Q: The target is the bacterial methylated-DNA--protein-cysteine methyltransferase: MYNARKEVFTMKYTTPFGPIWLAASDKGITEVAFEPLPESENNVLLQQASRQLSEYFAGTRRHFELPLDYQGTAFQEAAWQGLLTIPYGTTWNYQELATAIGRPKAIRAVGQANRRNPLAILIPCHRVIGKNGKMTGYGGPSEAGLRFKEQLLALERQSRQSS

The starting minibinder is: SEQEAKHHLDVILFLAQIVREYPSKATKEERKIFKKFLKLMRKYKRMFKKYAKLSKKEIKKLEKLMKKLEKIAEKLDKIFDRIEALEQ

Predicted complex (target, then binder):
């Protein structure tokens, strides 16, 4: 019996850069969305996520300590795990991510996986940028998504310098 | 090596998932490329399941198949970029 039938908990979280919606199972956070999710009960994990997000946006938290319950192909999960290793306030290009996960030739595939990140912010896809240093998206993000990515990076860089 | 072949399999399985997400947005010619990729991917997957029993000649055939898949993957990247730009 696959977990698609598990009870799902949701909440809205208002960031300084706009609202997001969180989903969790009993095992962990399953989604960060930029569009409303179906209303449902809150739970302990979402309350934990809310507190840690508040600390992150305040500039006092650099690492999330939350169970994540994402699912993808083996390659997607390897790429997302690689994203989690990118240090706060720094950026990699896609070649660096591909190399870090042991698949240095799979540059465009890691870009596709980065675009399909189900847990924005918590899995830091915003820390991957174009090779020439431009703030390019993961192959054509919306204007709002690109702006949000830029705001996250700016927050992290400002916080890192203040410490 | 078998680990390298597994890494290639993981990549083409992920690309196959993307290909399956886009068929209604693809042109007729792009769908032909999707069909060819999926056919070769299934052949690669079938051969990989027997990797430990493959002869050296069969391993070379698997490597040639991966090179064909890599060339098609370059075409897929351009197709994905086009389709994703339409969705913006």
């Amino acid at each position: 019996m696959y977990n698609a039938r598990k009870e799902v908990f949701t909440m809205k979280y208002t960031t300084p850069f706009g609202p997001i919606w969180l989903a969790a199972s009993d095992k962990g956070i399953t989604e960060v969305a930029f569009e409303p999710l179906p209303e449902s009960e809150n739970n302990v994990l979402l309350q934990q996520a809310s507190r840690q997000l508040s600390e992150y946006f305040a500039g006092t938290r650099r690492h999330f300590e939350l169970p994540l319950d994402y699912q993808g192909t083996a390659f997607q999960e390897a790429a997302w795990q690689g994203l989690l290793t990118i240090p706060y306030g720094t950026t990699w290009n896609y070649q660096e991510l591909a190399t870090a996960i042991g698949r240095p030739k799979a540059i465009r595939a890691v870009g596709q996986a980065n675009r399909r990140n189900p847990l924005a912010i918590l899995i830091p896809c915003h820390r991957v940028i174009g090779k020439n240093g431009k703030m390019t998206g993961y192959g054509g993000p919306s204007e709002a998504g690109l702006r949000f990515k830029e705001q996250l990076l700016a927050l992290e860089r400002q916080s890192r310098q203040s410490s | 090596s078998e680990q390298e072949a597994k890494h290639h399999l993981d990549v083409i399985l992920f690309l196959a998932q993307i290909v399956r997400e886009y068929p209604s947005k693809a042109t007729k010619e792009e769908r032909k490329i999707f069909k060819k990729f999926l056919k070769l991917m299934r052949k690669y997957k079938r051969m990989f399941k027997k990797y430990a029993k493959l002869s050296k000649k069969e391993i070379k055939k698997l490597e040639k198949l991966m090179k064909k898949l890599e060339k098609i993957a370059e075409k897929l990247d351009k197709i994905f970029d086009r389709i994703e730009a339409l969705e913006q």

A: The structures and binding effects here are a prediction model's presumably reasonable guesses, not measurements.

Q: The first step changes the binder's histidine 7 to phenylalanine, phenylalanine 14 to asparagine, aspartate 81 to phenylalanine and glutamate 84 to asparagine. His7 touches target Arg103, and Phe14 nestles among target Thr73, Phe75, Gln76, Ala109, Gln112, Ala113 and Arg116. Asp81 has no steady partner, while Glu84 salt-bridges target Arg115 and Arg116. Does the grip weaken or strengthen?

A: It is predicted to weaken greatly, leaving no reliable pose. Losing the enclosed Phe14 ring is a plausible cause, though the edits are not separated.

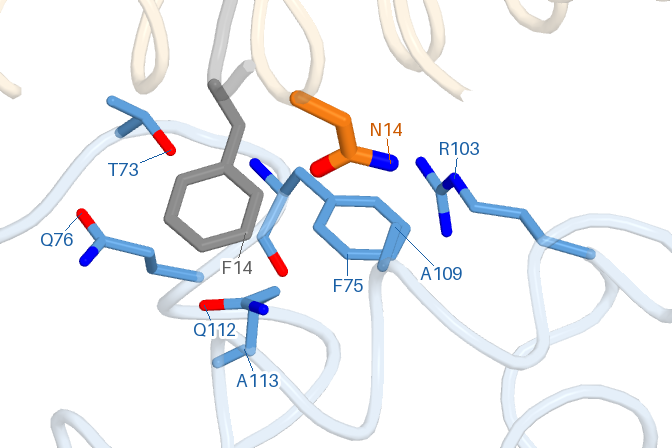
Phenylalanine 14 to asparagine, overlaid on the parent pose near target Phe75, Gln76 and Gln112, with the old side chain gray, the new orange and target residues blue. In every panel, a dashed line is a polar contact in that particular model; the text counts only contacts that most of the models share.

Q: Tell me if histidine 8 to phenylalanine with glutamate 84 to asparagine compromises binding. His8 has no steady contact, and Glu84 pairs with those two target arginines.

A: It doesn't; predicted binding strengthens, and this becomes the parent sequence. Asn84 gives up the salt bridges but rests against target Arg115 and Gly139, hydrogen-bonding to the glycine's backbone. That bond may explain the gain, although Phe8, still without a partner, could contribute indirectly.

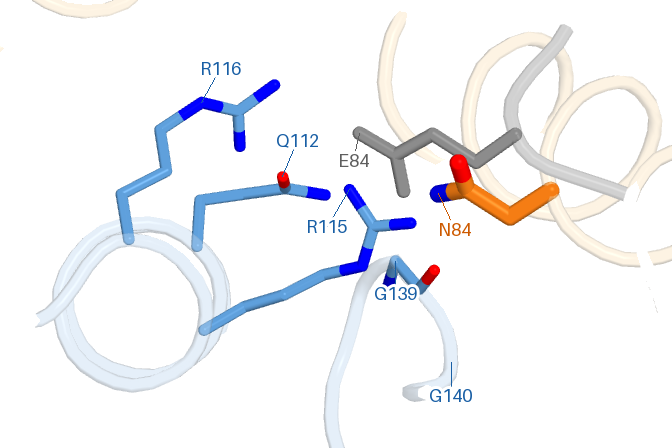
Glutamate 84 to asparagine, near target Arg115, Arg116 and Gly139.

Q: What happens to affinity with valine 11 to alanine? This first-helix valine leans on target Phe75.

A: Predicted affinity falls. Ala11 still reaches Phe75, but probably covers it less well. Despite new contacts elsewhere, binder Asp10 and Asp81 lose their salt bridges to target Arg103 and Arg108.

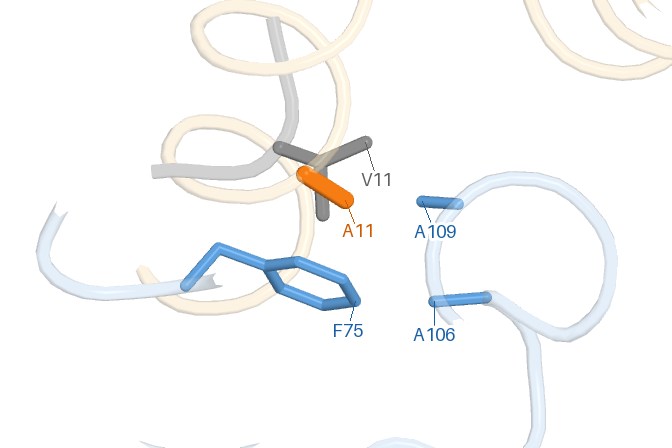
Valine 11 to alanine, near target Phe75, Ala106 and Ala109.

Q: Binder Gln17 only grazes target Thr73 and Gln76. Does glutamine 17 to tyrosine loosen or tighten the grip?

A: The modelled grip loosens sharply, and the binder has no convincing placement. Such light contacts hardly explain this, but a bulky ring may not fit there.

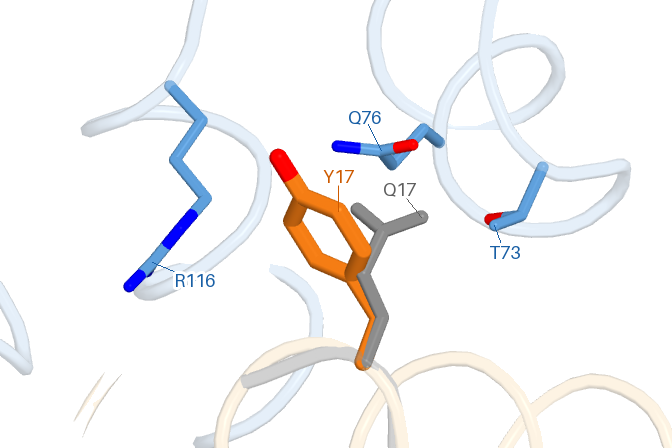
Glutamine 17 to tyrosine, overlaid on the parent pose near target Thr73 and Gln76.

Q: Is binding compromised by glutamine 17 to glutamate with phenylalanine 80 to tryptophan? Phe80, on the third helix, just brushes target Gln112.

A: Yes, predicted binding suffers. Glu17 settles against target Thr73 and Trp80 against Gln112, while binder Gln88 loses its hydrogen bond to the backbone of target Pro141. These contacts don't reveal which edit is responsible.

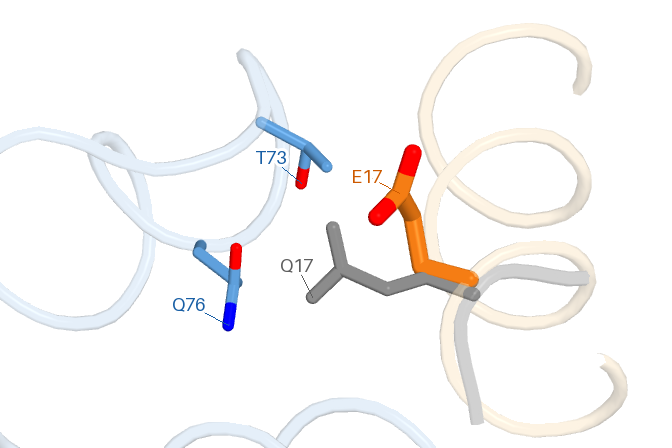
Glutamine 17 to glutamate, near target Thr73 and Gln76.

Q: How does affinity respond to glutamine 17 to histidine alone, beside the same target Thr73 and Gln76?

A: Computed affinity drops steeply, with no dependable pose. Both rings fare badly here, suggesting that the site prefers a slender, flexible side chain.

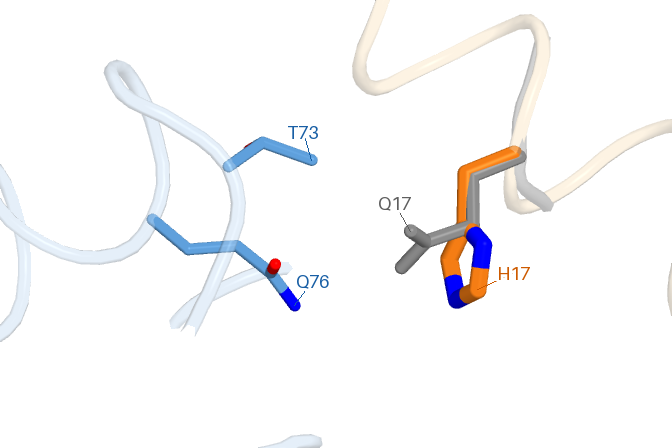
Glutamine 17 to histidine, overlaid on the parent pose near target Thr73 and Gln76.

Q: Do phenylalanine 14 to tryptophan and aspartate 77 to tyrosine weaken or strengthen the grip? Phe14 fills its pocket, and Asp77 salt-bridges target Arg108.

A: They greatly weaken the predicted grip. Trp14 keeps the pocket contacts and adds a hydrogen bond to the backbone of target Ala109. Tyr77 lies against target Arg108, Ala109 and Gln112, without the salt bridge. The contacts offer no clear explanation, though tryptophan may crowd the pocket.

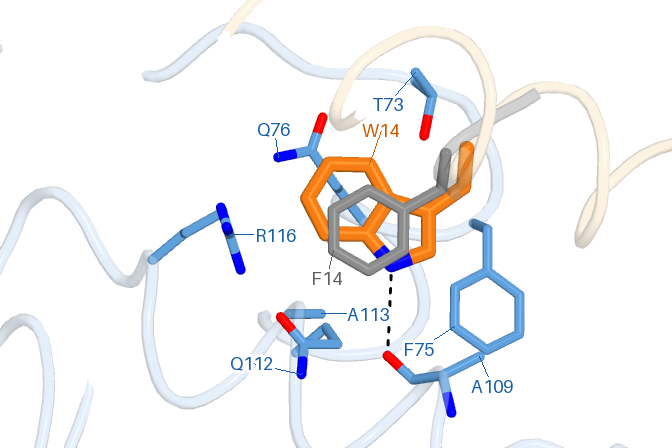
Phenylalanine 14 to tryptophan, among target Phe75, Gln76, Ala109 and Ala113.

Q: Binder Asp81 also pairs with target Arg108 in the parent sequence. Does aspartate 81 to glycine compromise binding?

A: Yes, modelled binding is weaker. Gly81 makes no lasting contact, so the lost charge pair is a likely cause, and glycine may also destabilize the third helix.

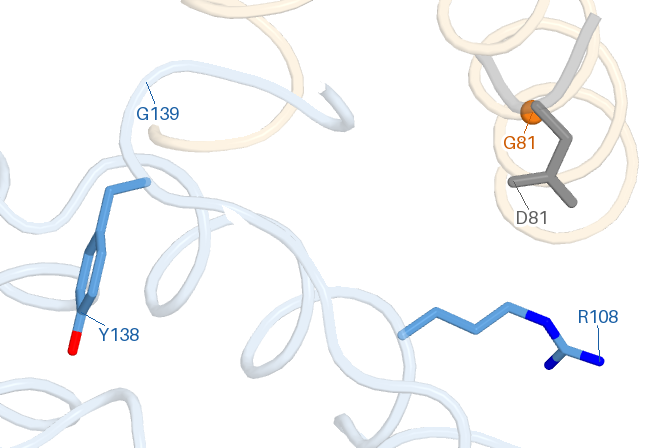
Aspartate 81 to glycine, near target Arg108, Tyr138 and Gly139.

Q: The next step combines isoleucine 18 to glutamine, tyrosine 22 to glutamate, aspartate 77 to glutamine and asparagine 84 to tyrosine. Ile18 rests on target Gln112 and Arg116, and Tyr22 skims target Arg115 and Arg116. Asp77 pairs with target Arg108, and Asn84 bonds to target Gly139. What happens to affinity?

A: Predicted affinity falls a long way, and no trustworthy pose emerges. Disturbing hydrophobic packing, a salt bridge and a hydrogen bond together is probably too much.

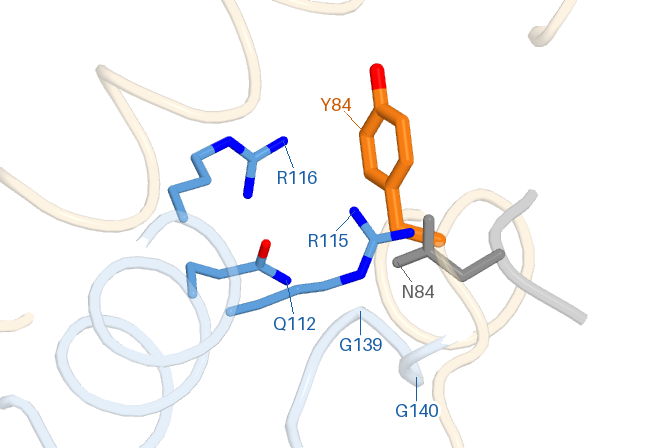
Asparagine 84 to tyrosine, overlaid on the parent pose near target Arg115 and Gly139.

Q: Consider phenylalanine 14 to tyrosine, glutamine 17 to glutamate, tyrosine 22 to arginine and phenylalanine 80 to alanine. Phe14 occupies the pocket, while the others touch the target lightly. Is the grip weaker or stronger?

A: Far weaker in the prediction, with no settled placement. The pocket may reject a hydroxyl, or binder Arg22 may repel the target's arginines, but neither effect is isolated.

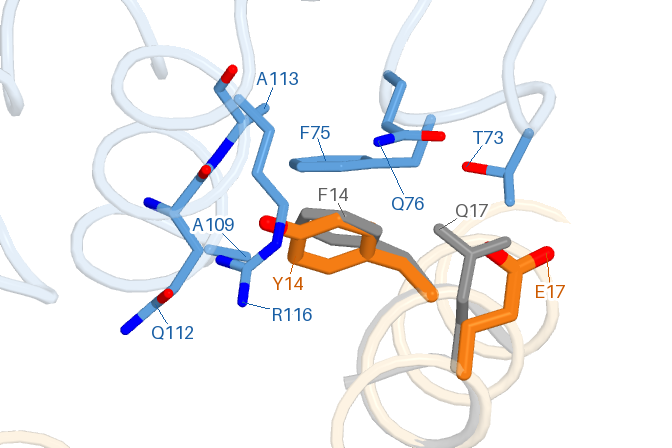
Phenylalanine 14 to tyrosine and glutamine 17 to glutamate, overlaid on the parent pose near target Thr73, Phe75 and Gln76.

Q: Tell me if histidine 7 to methionine, isoleucine 18 to leucine, tyrosine 22 to tryptophan and aspartate 81 to lysine compromise binding. His7 meets target Arg103, Ile18 and Tyr22 adjoin target Arg116, and Asp81 pairs with target Arg108.

A: Yes, predicted binding is severely compromised. Met7 and Leu18 keep their partners and Trp22 lies on target Arg116, but Lys81 trades the salt bridge for contact with target Tyr138. Reversing a charge beside an arginine is one plausible cause.

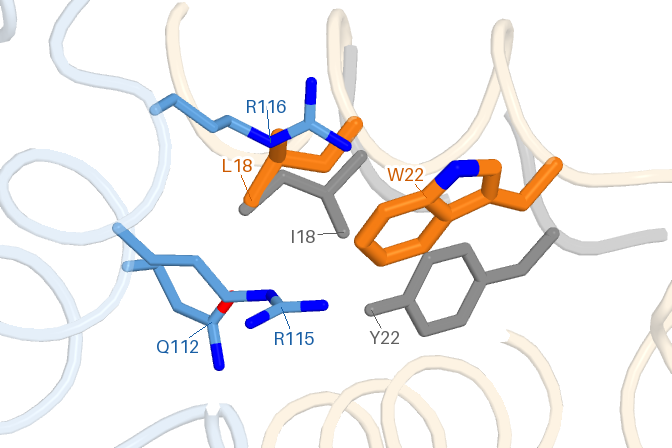
Isoleucine 18 to leucine and tyrosine 22 to tryptophan, near target Gln112, Arg115 and Arg116.

Q: What becomes of affinity with aspartate 10 to serine, glutamine 17 to alanine, glutamate 21 to aspartate and aspartate 81 to tyrosine? Gln17 makes only glancing contacts, and the three acids salt-bridge target Arg103, Arg116 and Arg108, respectively.

A: Computed affinity plunges, and the pose is uncertain. Removing two acids and shortening another probably leaves this positively charged surface poorly matched.

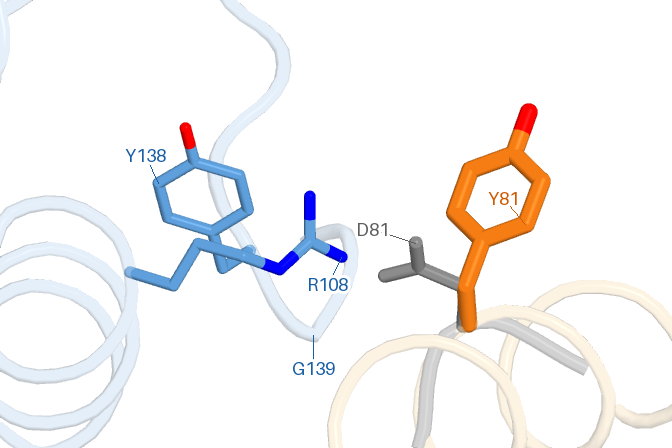
Aspartate 81 to tyrosine, overlaid on the parent pose near target Arg108 and Tyr138.

Q: Does aspartate 77 to phenylalanine alone weaken or strengthen the grip? Asp77 lies against target Arg108 and pairs with its charge.

A: It strengthens the predicted grip, and the edit joins the parent sequence. Phe77 spreads across target Arg108, Ala109 and Gln112, while binder Gln17 gains a hydrogen bond to target Gln76. Broader packing apparently outweighs the salt bridge. This casts suspicion on Trp14 in the earlier pairing with Tyr77, although that tyrosine's hydroxyl could also matter.

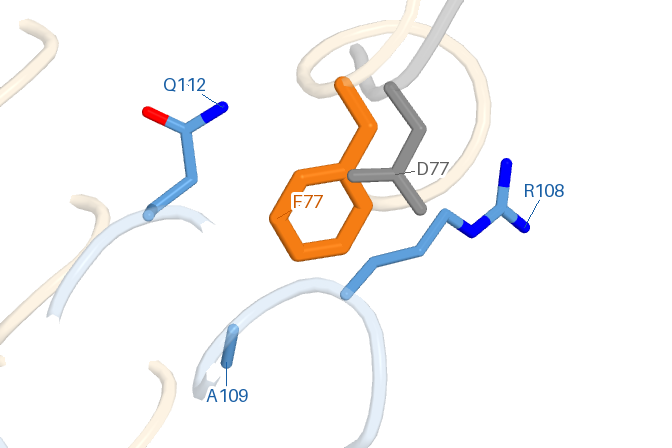
Aspartate 77 to phenylalanine, near target Arg108, Ala109 and Gln112.

Q: Is binding compromised by valine 11 to tyrosine, phenylalanine 14 to glutamine, glutamate 74 to aspartate and phenylalanine 77 to glutamine? Val11 and Phe14 both touch target Phe75, Glu74 grazes target Arg108, and Phe77 covers its new patch.

A: Yes, modelled binding is much weaker, with no credible pose. Replacing both rings with polar side chains likely strips out the hydrophobic center of the interface, though the other edits may contribute.

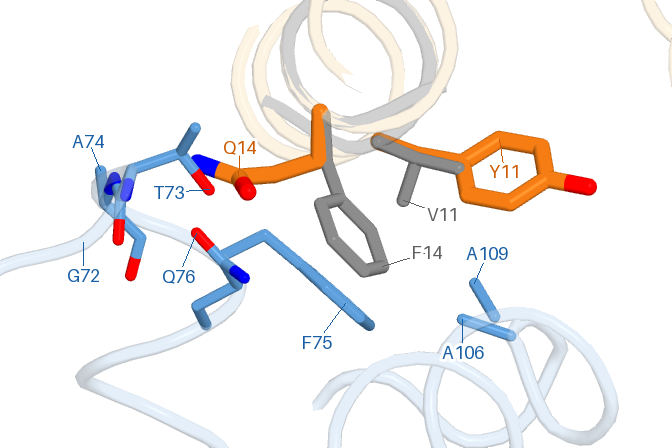
Phenylalanine 14 to glutamine and valine 11 to tyrosine, overlaid on the parent pose near target Phe75, Gln76 and Ala109.

Q: What happens to affinity with leucine 13 to glutamate, proline 23 to glutamate, arginine 31 to lysine and asparagine 84 to glutamine? Only Asn84 has a steady contact, now just with target Arg115.

A: Predicted affinity rises, making this the parent sequence. Gln84 stays against Arg115 and hydrogen-bonds to target Gln112, while binder Glu87 gains a salt bridge to target Arg115. The longer amide may help, as may the added negative charge, but no single edit can take the credit.

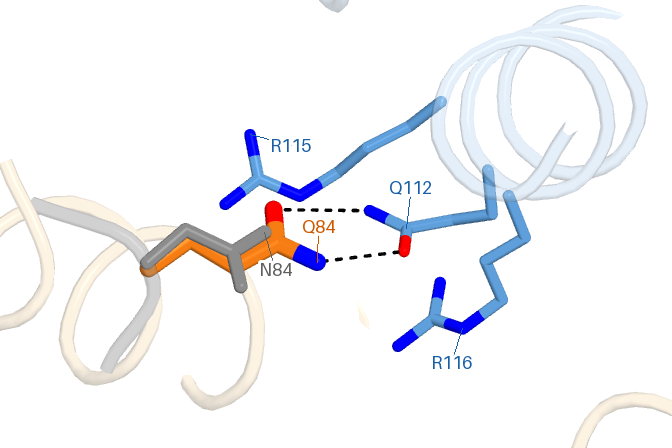
Asparagine 84 to glutamine, near target Gln112, Arg115 and Arg116.

Q: Which design is best overall?

A: It carries Phe8, Glu13, Glu23, Lys31, Phe77 and Gln84, and is predicted to bind far better than the start, with a confidently modelled interface: SEQEAKHFLDVIEFLAQIVREYESKATKEEKKIFKKFLKLMRKYKRMFKKYAKLSKKEIKKLEKLMKKLEKIAEKLFKIFDRIQALEQ

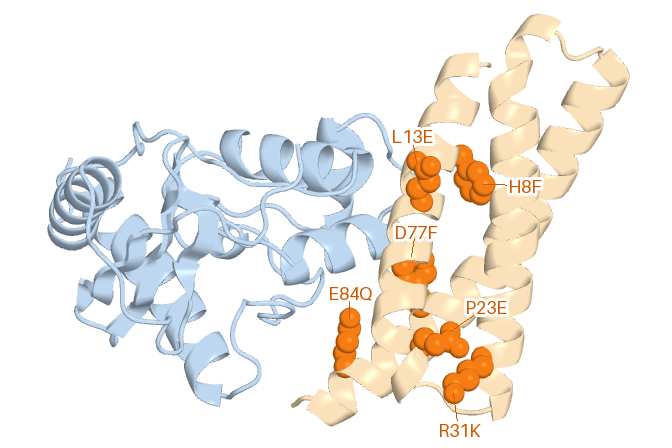
The final complex, with the target pale blue, the binder pale orange and side chains that differ from the start as orange spheres.

Q: What does this target want from a binder?

A: The predictions favor a hydrophobic center bordered by acids. On the binder, that means Phe14 in the pocket by target Phe75, flanked by aliphatic Val11 and Ile18, with Phe77 across target Arg108, Ala109 and Gln112. Flexible amides suit binder positions 17 and 84, bonding to target Gln76 and Gln112. Binder Asp10, Glu21 and Glu87 meet target Arg103, Arg116 and Arg115, with supporting contacts from binder His7, Tyr22 and Phe80.

The predictions disfavor rings at binder position 17, alanine at 11 and glycine in place of Asp81. Replacing Phe14, removing several acids or placing positive charges near the target's arginines also looks unfavorable, although that evidence comes only from combined edits.